Biochemist: How does a small helical binder hold on to a surface where exposed hydrophobic side chains lie among charged ones? It has to cover the former without burying the latter unpaired.

Structural biologist: That is the problem posed by this largely helical site on Mini-ribonuclease 3 from Candidatus Borkfalkia. The structures and binding effects we discuss are all computed, and none has been measured.

Biochemist: The target sequence, which may be one domain of the protein, is: MEEEKARRLNPVVLAFIGDAAYSLYIREKLVFASDYKTGTLQKLSSASVSAKGQAALLKNIEAKFTDTEREIFLRGRNAKKPTKSKNATVAEYNLSTGFEAVVGYLYLTGAYARLDDLLSEEQDEVRG

The starting design, an 84-residue minibinder, is: DDDDDDDDEERRRFMLGVALERYALEVIAKLVEEFVENPDNLDDDEAFEKLMEKGTRIMVALRNAPDDMSLDEAKAILEAAANQ

How do they meet?

Structural biologist: Mostly through the binder's first helix. Its Leu25, Ile28 and Val32 cover a hydrophobic strip that includes target Val13, Phe16 and Ile17, with help from the third helix. Binder Glu21 and Arg22 pair with target Arg27 and Glu28. This design is the current lead until a variant improves on it.

Biochemist: What does E10R do in the first helix?

Structural biologist: Predicted binding is essentially unchanged. Arginine rests against target Thr38 just as glutamate does, so this contact seems indifferent to charge. Binder Arg11 gains a salt bridge to target Asp35, without evident benefit. The substitution is not kept.

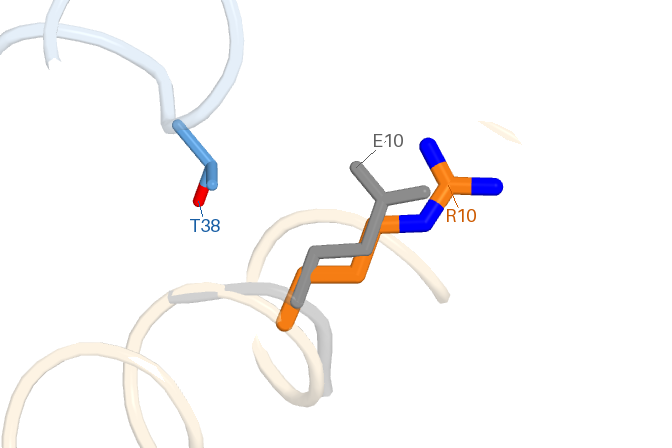
E10R beside target Thr38, with the old side chain in gray, the new one in orange and target residues in blue. The close-ups each come from a single predicted structure, whose polar contacts are dashed; the text counts only contacts that most of the models share.

Biochemist: What about E10K, M15I and V36F together?

Structural biologist: Predicted affinity is lower. Binder Lys10 and Ile15 retain their predecessors' contacts with target Thr38 and Val31. Phe36 keeps target Leu9 but exchanges Met1 and Lys5 for Val13, while binder Val32, Leu42 and Leu51 lose packing on target Leu9, Arg8 and Val13, respectively. The ring may crowd its neighbors, although its effect is not isolated.

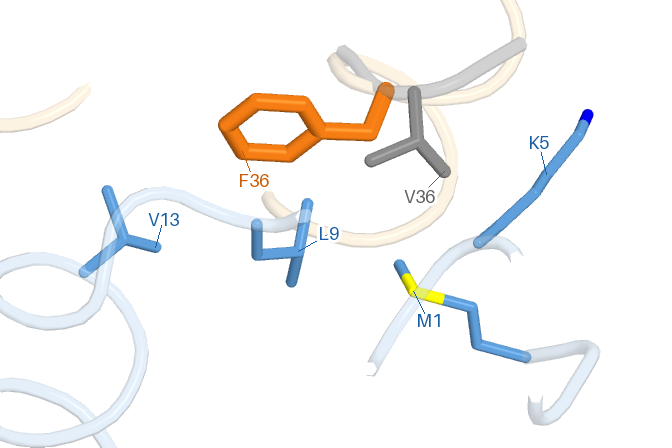
V36F with target Met1, Lys5, Leu9 and Val13.

Biochemist: And R11K with L25E and F35L?

Structural biologist: That combination is predicted to be severely damaging. Binder Lys11 trades arginine's hydrogen bonds to the backbone of target Ser34 and Tyr36 for a salt bridge with Asp35. Glu25 loses target Ile17 and puts a carboxylate against Ala20 and Ala21, where shedding water is probably costly. Leu35 no longer holds contact with target Leu9. Any of these could contribute.

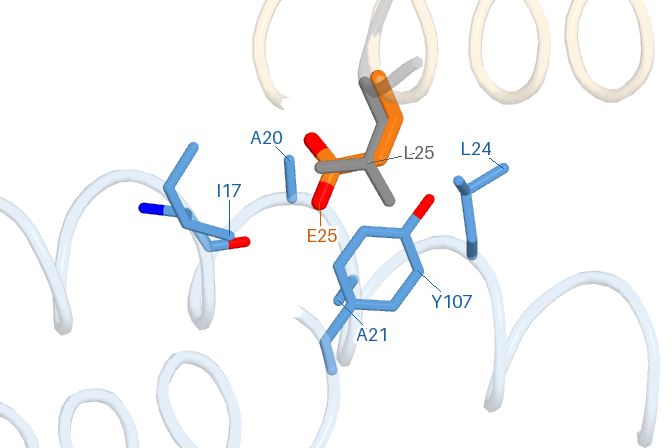
L25E with target Ile17, Ala20, Ala21, Leu24 and Tyr107.

Biochemist: How does a variant with G17P, E26L and E33Y fare?

Structural biologist: Predicted binding is greatly reduced, and the binder cannot be placed reliably, so there are no new contacts to read. In the current lead, Gly17 and Glu26 only graze target Arg27 and Tyr107, while Glu33 lies against Met1. Proline lacks the amide hydrogen a helix needs and could distort the main binding helix, but that is an inference from general chemistry.

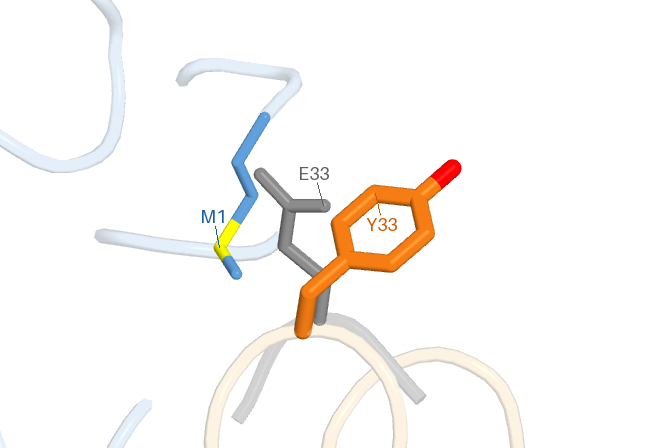
E33Y with target Met1.

Biochemist: Suppose we take R11H, A29N and E33D.

Structural biologist: Together they are expected to reduce affinity sharply. Binder His11 loses arginine's backbone hydrogen bonds and only brushes target Thr38, and the shorter Asp33 withdraws from Met1. Asn29, like alanine, hardly reaches target Ile17, Tyr107 and Leu108, but it brings a polar amide near them. Binder Leu25 also loses target Ile17. The damage may be spread along the helix.

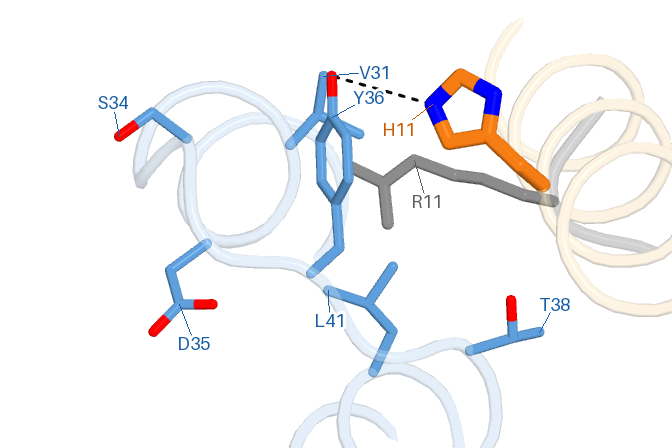
R11H with target Val31, Ser34, Asp35, Tyr36, Thr38 and Leu41.

Biochemist: What happens with E21V, E26L and E33D?

Structural biologist: Predicted affinity is far lower, with no dependable binding arrangement. In the current lead, Glu21 forms a hydrogen bond to target Ser23, packs against Leu24 and pairs with Arg27. Valine can supply neither polar interaction. However, E26L and E33D have each appeared in another much weaker prediction, so position 21 cannot take all the blame.

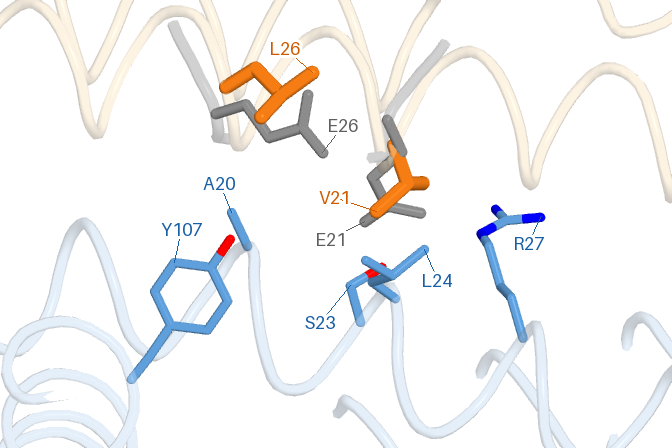
E21V and E26L with target Ala20, Ser23, Leu24, Arg27 and Tyr107.

Biochemist: What about D2Y alone, in the loop at the binder's amino terminus?

Structural biologist: It is predicted to be tolerated, with no real gain. Neither aspartate nor tyrosine makes lasting contact with the target, which probably explains why such different side chains behave alike. The current lead stays.

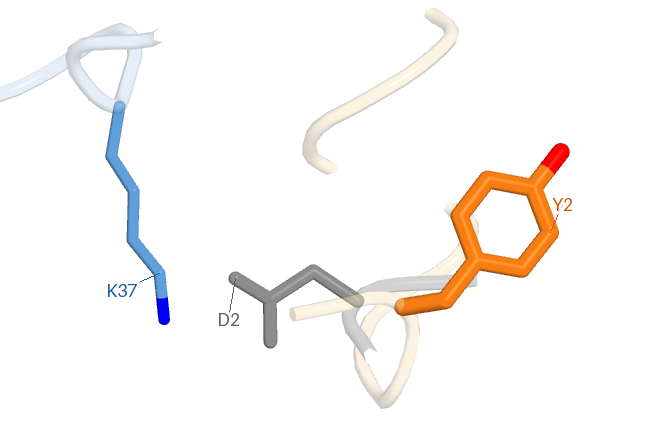
D2Y with target Lys37.

Biochemist: And D2N combined with E21D and L25R?

Structural biologist: Predicted binding is drastically reduced, and the binder's placement becomes uncertain. Position 2 has no steady contact to lose, so the other substitutions are likelier causes. Asp21 keeps the charge but may be too short to reach target Ser23 and Arg27. Arg25 would put a long, charged side chain where leucine fits against target Ile17, Ala20, Ala21 and Tyr107.

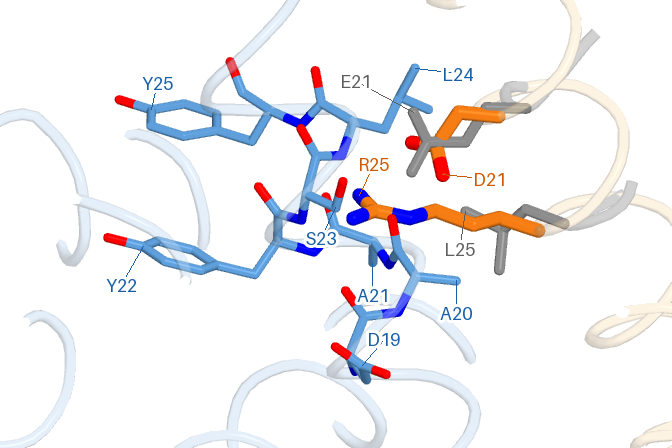
L25R and E21D, laid onto the earlier design's pose, with target residues including Ala20, Ala21, Ser23 and Leu24.

Biochemist: What does R22K do by itself?

Structural biologist: It leaves predicted binding about the same. Lysine keeps the packing against target Leu24 but loses the salt bridge to Glu28, while binder Val32 picks up target Met1 and Leu108. Either the bridge contributes little or the new packing offsets its loss. Arg22 stays.

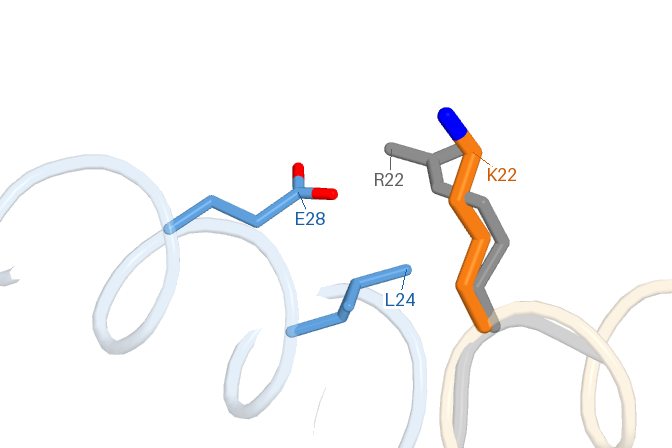
R22K with target Leu24 and Glu28.

Biochemist: How about R11K, E21K and R22S?

Structural biologist: This set is predicted to be highly damaging, and no trustworthy complex emerges. Binder Lys21 would face target Arg27 with a like charge, Ser22 is probably too short for Leu24 and Glu28, and Lys11 lacks the guanidinium that can bond to several backbone carbonyls. These plausible costs cannot be separated.

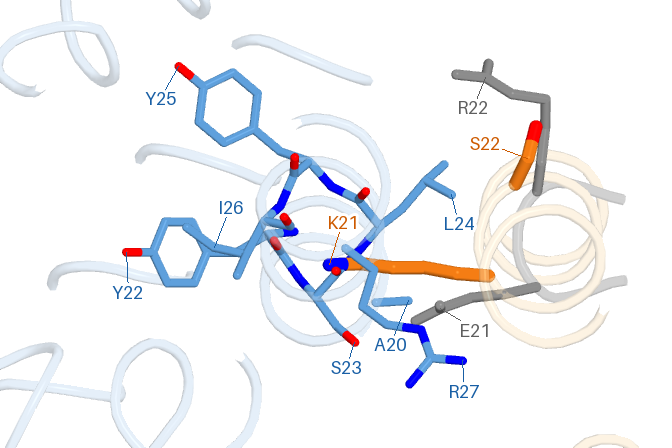
E21K and R22S, laid onto the earlier design's pose, with target residues including Ser23, Leu24 and Arg27.

Biochemist: What of L78I, in the binder's fourth helix?

Structural biologist: Predicted binding is effectively unchanged. Both side chains lie away from the target, and exchanging these similar hydrophobic residues presumably leaves the scaffold much as it is. It is not carried forward.

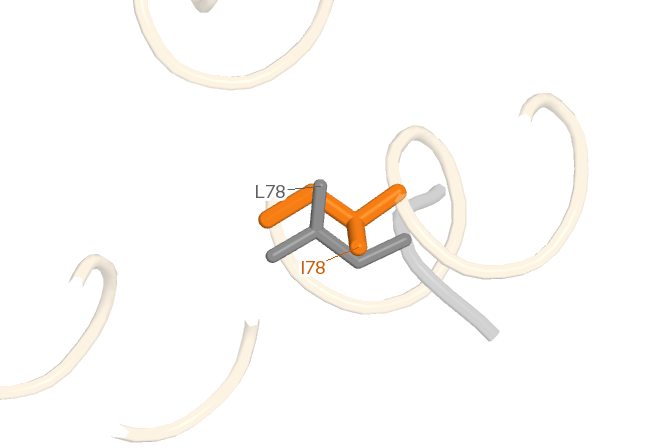
L78I, with no target residue close enough to be drawn.

Biochemist: And A29V, back in the first helix?

Structural biologist: The substitution is predicted to be tolerated but no better. Valine packs against target Tyr107 and Leu108, which alanine only skims, but binder Val32 loses target Ile17. One hydrophobic contact may simply come at the expense of another, and the current lead keeps Ala29.

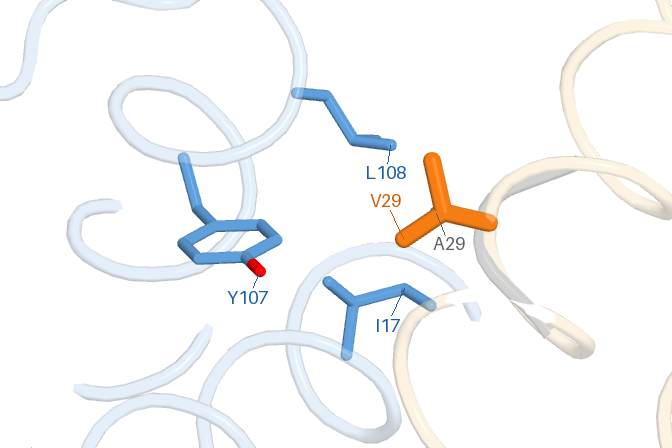
A29V with target Ile17, Tyr107 and Leu108.

Biochemist: What does V36A do?

Structural biologist: It is expected to enhance affinity, and this variant becomes the current lead. Alanine keeps target Met1 but gives up Lys5 and Leu9. Binder Val32 gains target Leu108, while binder Asp7 loses a hydrogen bond to Thr38. The contacts alone do not explain the gain. Alanine favors a helix more than valine does, and its small size may let the helix settle, which would also fit the lower predicted affinity of the variant containing Phe36.

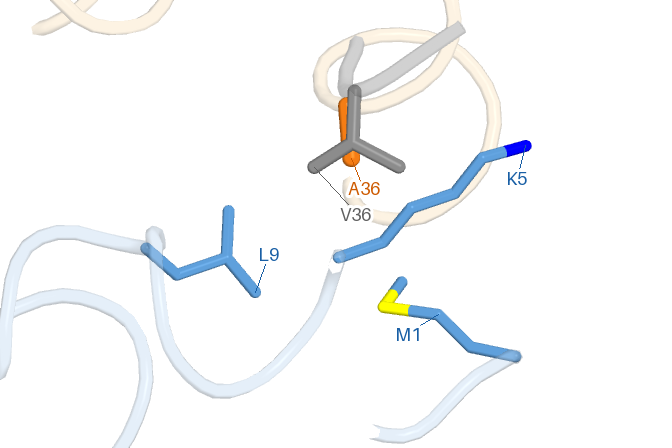
V36A with target Met1, Lys5 and Leu9.

Biochemist: On that background, what about D2Y, F14Y and V32I?

Structural biologist: Predicted binding is improved, and all three pass into the current lead. Binder Tyr14 keeps target Arg27, Val31 and Leu41 but loses Gln42. Ile32 meets the same Leu9, Val13, Ile17 and Leu108 as valine, perhaps filling the space more fully. Binder Asp7 gains a salt bridge to target Lys37, and binder Met59 reaches Ala20. Tyr2 still has no steady contact and made no difference alone, so positions 14 and 32 are likelier sources, though neither is isolated.

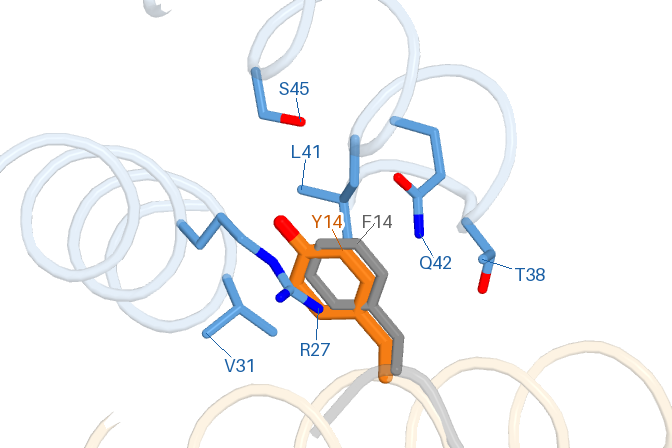
F14Y with target Arg27, Val31, Thr38, Leu41, Gln42 and Ser45.

Biochemist: How does E10R behave in this setting?

Structural biologist: Predicted binding is again about unchanged. Binder Glu10 now only grazes target Thr38, and arginine restores closer packing, but that contact appears to be worth little. Glu10 stays.

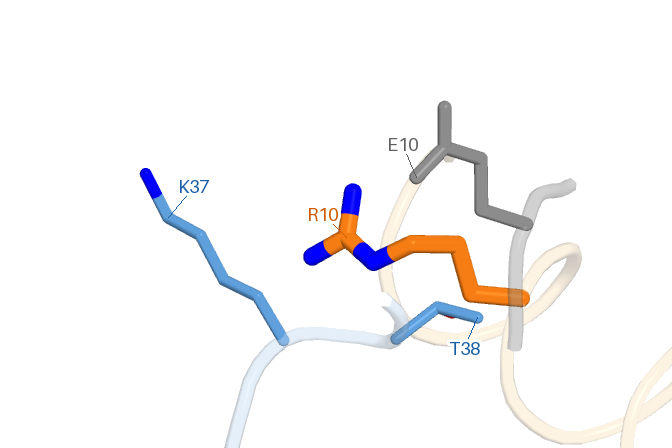
E10R with target Lys37 and Thr38.

Biochemist: And E10R together with Y14F and M59F?

Structural biologist: Predicted affinity is lower, so the current lead stands. Binder Arg10 hardly meets target Thr38, Phe14 regains Gln42, and Phe59 in the third helix covers Phe16 and Ala20 as methionine does. The salt bridge from binder Asp7 to target Lys37 disappears. Since E10R is neutral alone, the missing hydroxyl or the stiffer side chain at 59 is more suspect, but the contacts do not distinguish them.

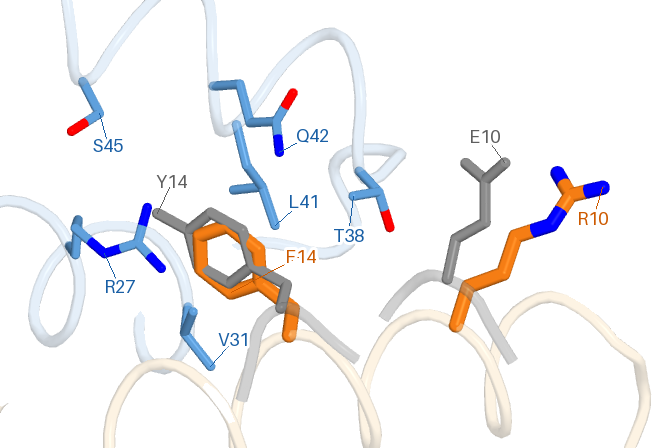
Y14F and E10R with target Arg27, Val31, Thr38, Leu41, Gln42 and Ser45.

Biochemist: Which design comes out best overall?

Structural biologist: The one carrying D2Y, F14Y, V32I and V36A. Its predicted binding is greatly improved over the start, and its interface is modelled with confidence.

Its sequence is: DYDDDDDDEERRRYMLGVALERYALEVIAKLIEEFAENPDNLDDDEAFEKLMEKGTRIMVALRNAPDDMSLDEAKAILEAAANQ

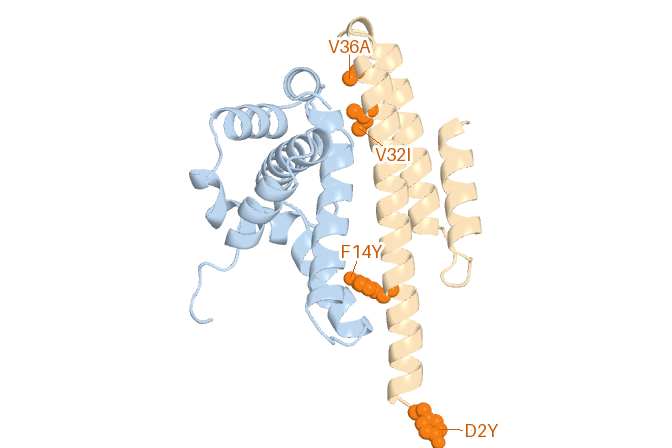
The final complex, with the target in pale blue, the binder in pale orange and side chains that differ from the start as orange spheres.

Biochemist: So what does this target want from a binder?

Structural biologist: The predictions favor an unbroken helix with a hydrophobic face. Binder Leu25, Ile28, Ile32 and Phe35 cover the strip formed by target Leu9, Val13, Phe16, Ile17 and Ala20, supported by binder Phe48, Leu51, Met52 and Met59. Further along, an aromatic residue at binder position 14, tyrosine in the best design, lies against target Arg27, Val31 and Leu41. Position 36, beside target Met1, does best with a small side chain.

Around that core, they favor polar groups with suitable reach: binder Glu21 for target Arg27, Arg11 for the backbone around Ser34 and Tyr36, and Asp7 for Lys37. Binder positions 2, 10, 22, 29 and 78 accept at least some substitutions with little predicted effect.

They argue against charge at 25, replacing Glu21 or Arg11, a bulky ring at 36 and proline within the binding helix. Those cautions come from combined substitutions, so each is less certain than the preference for alanine over valine at 36.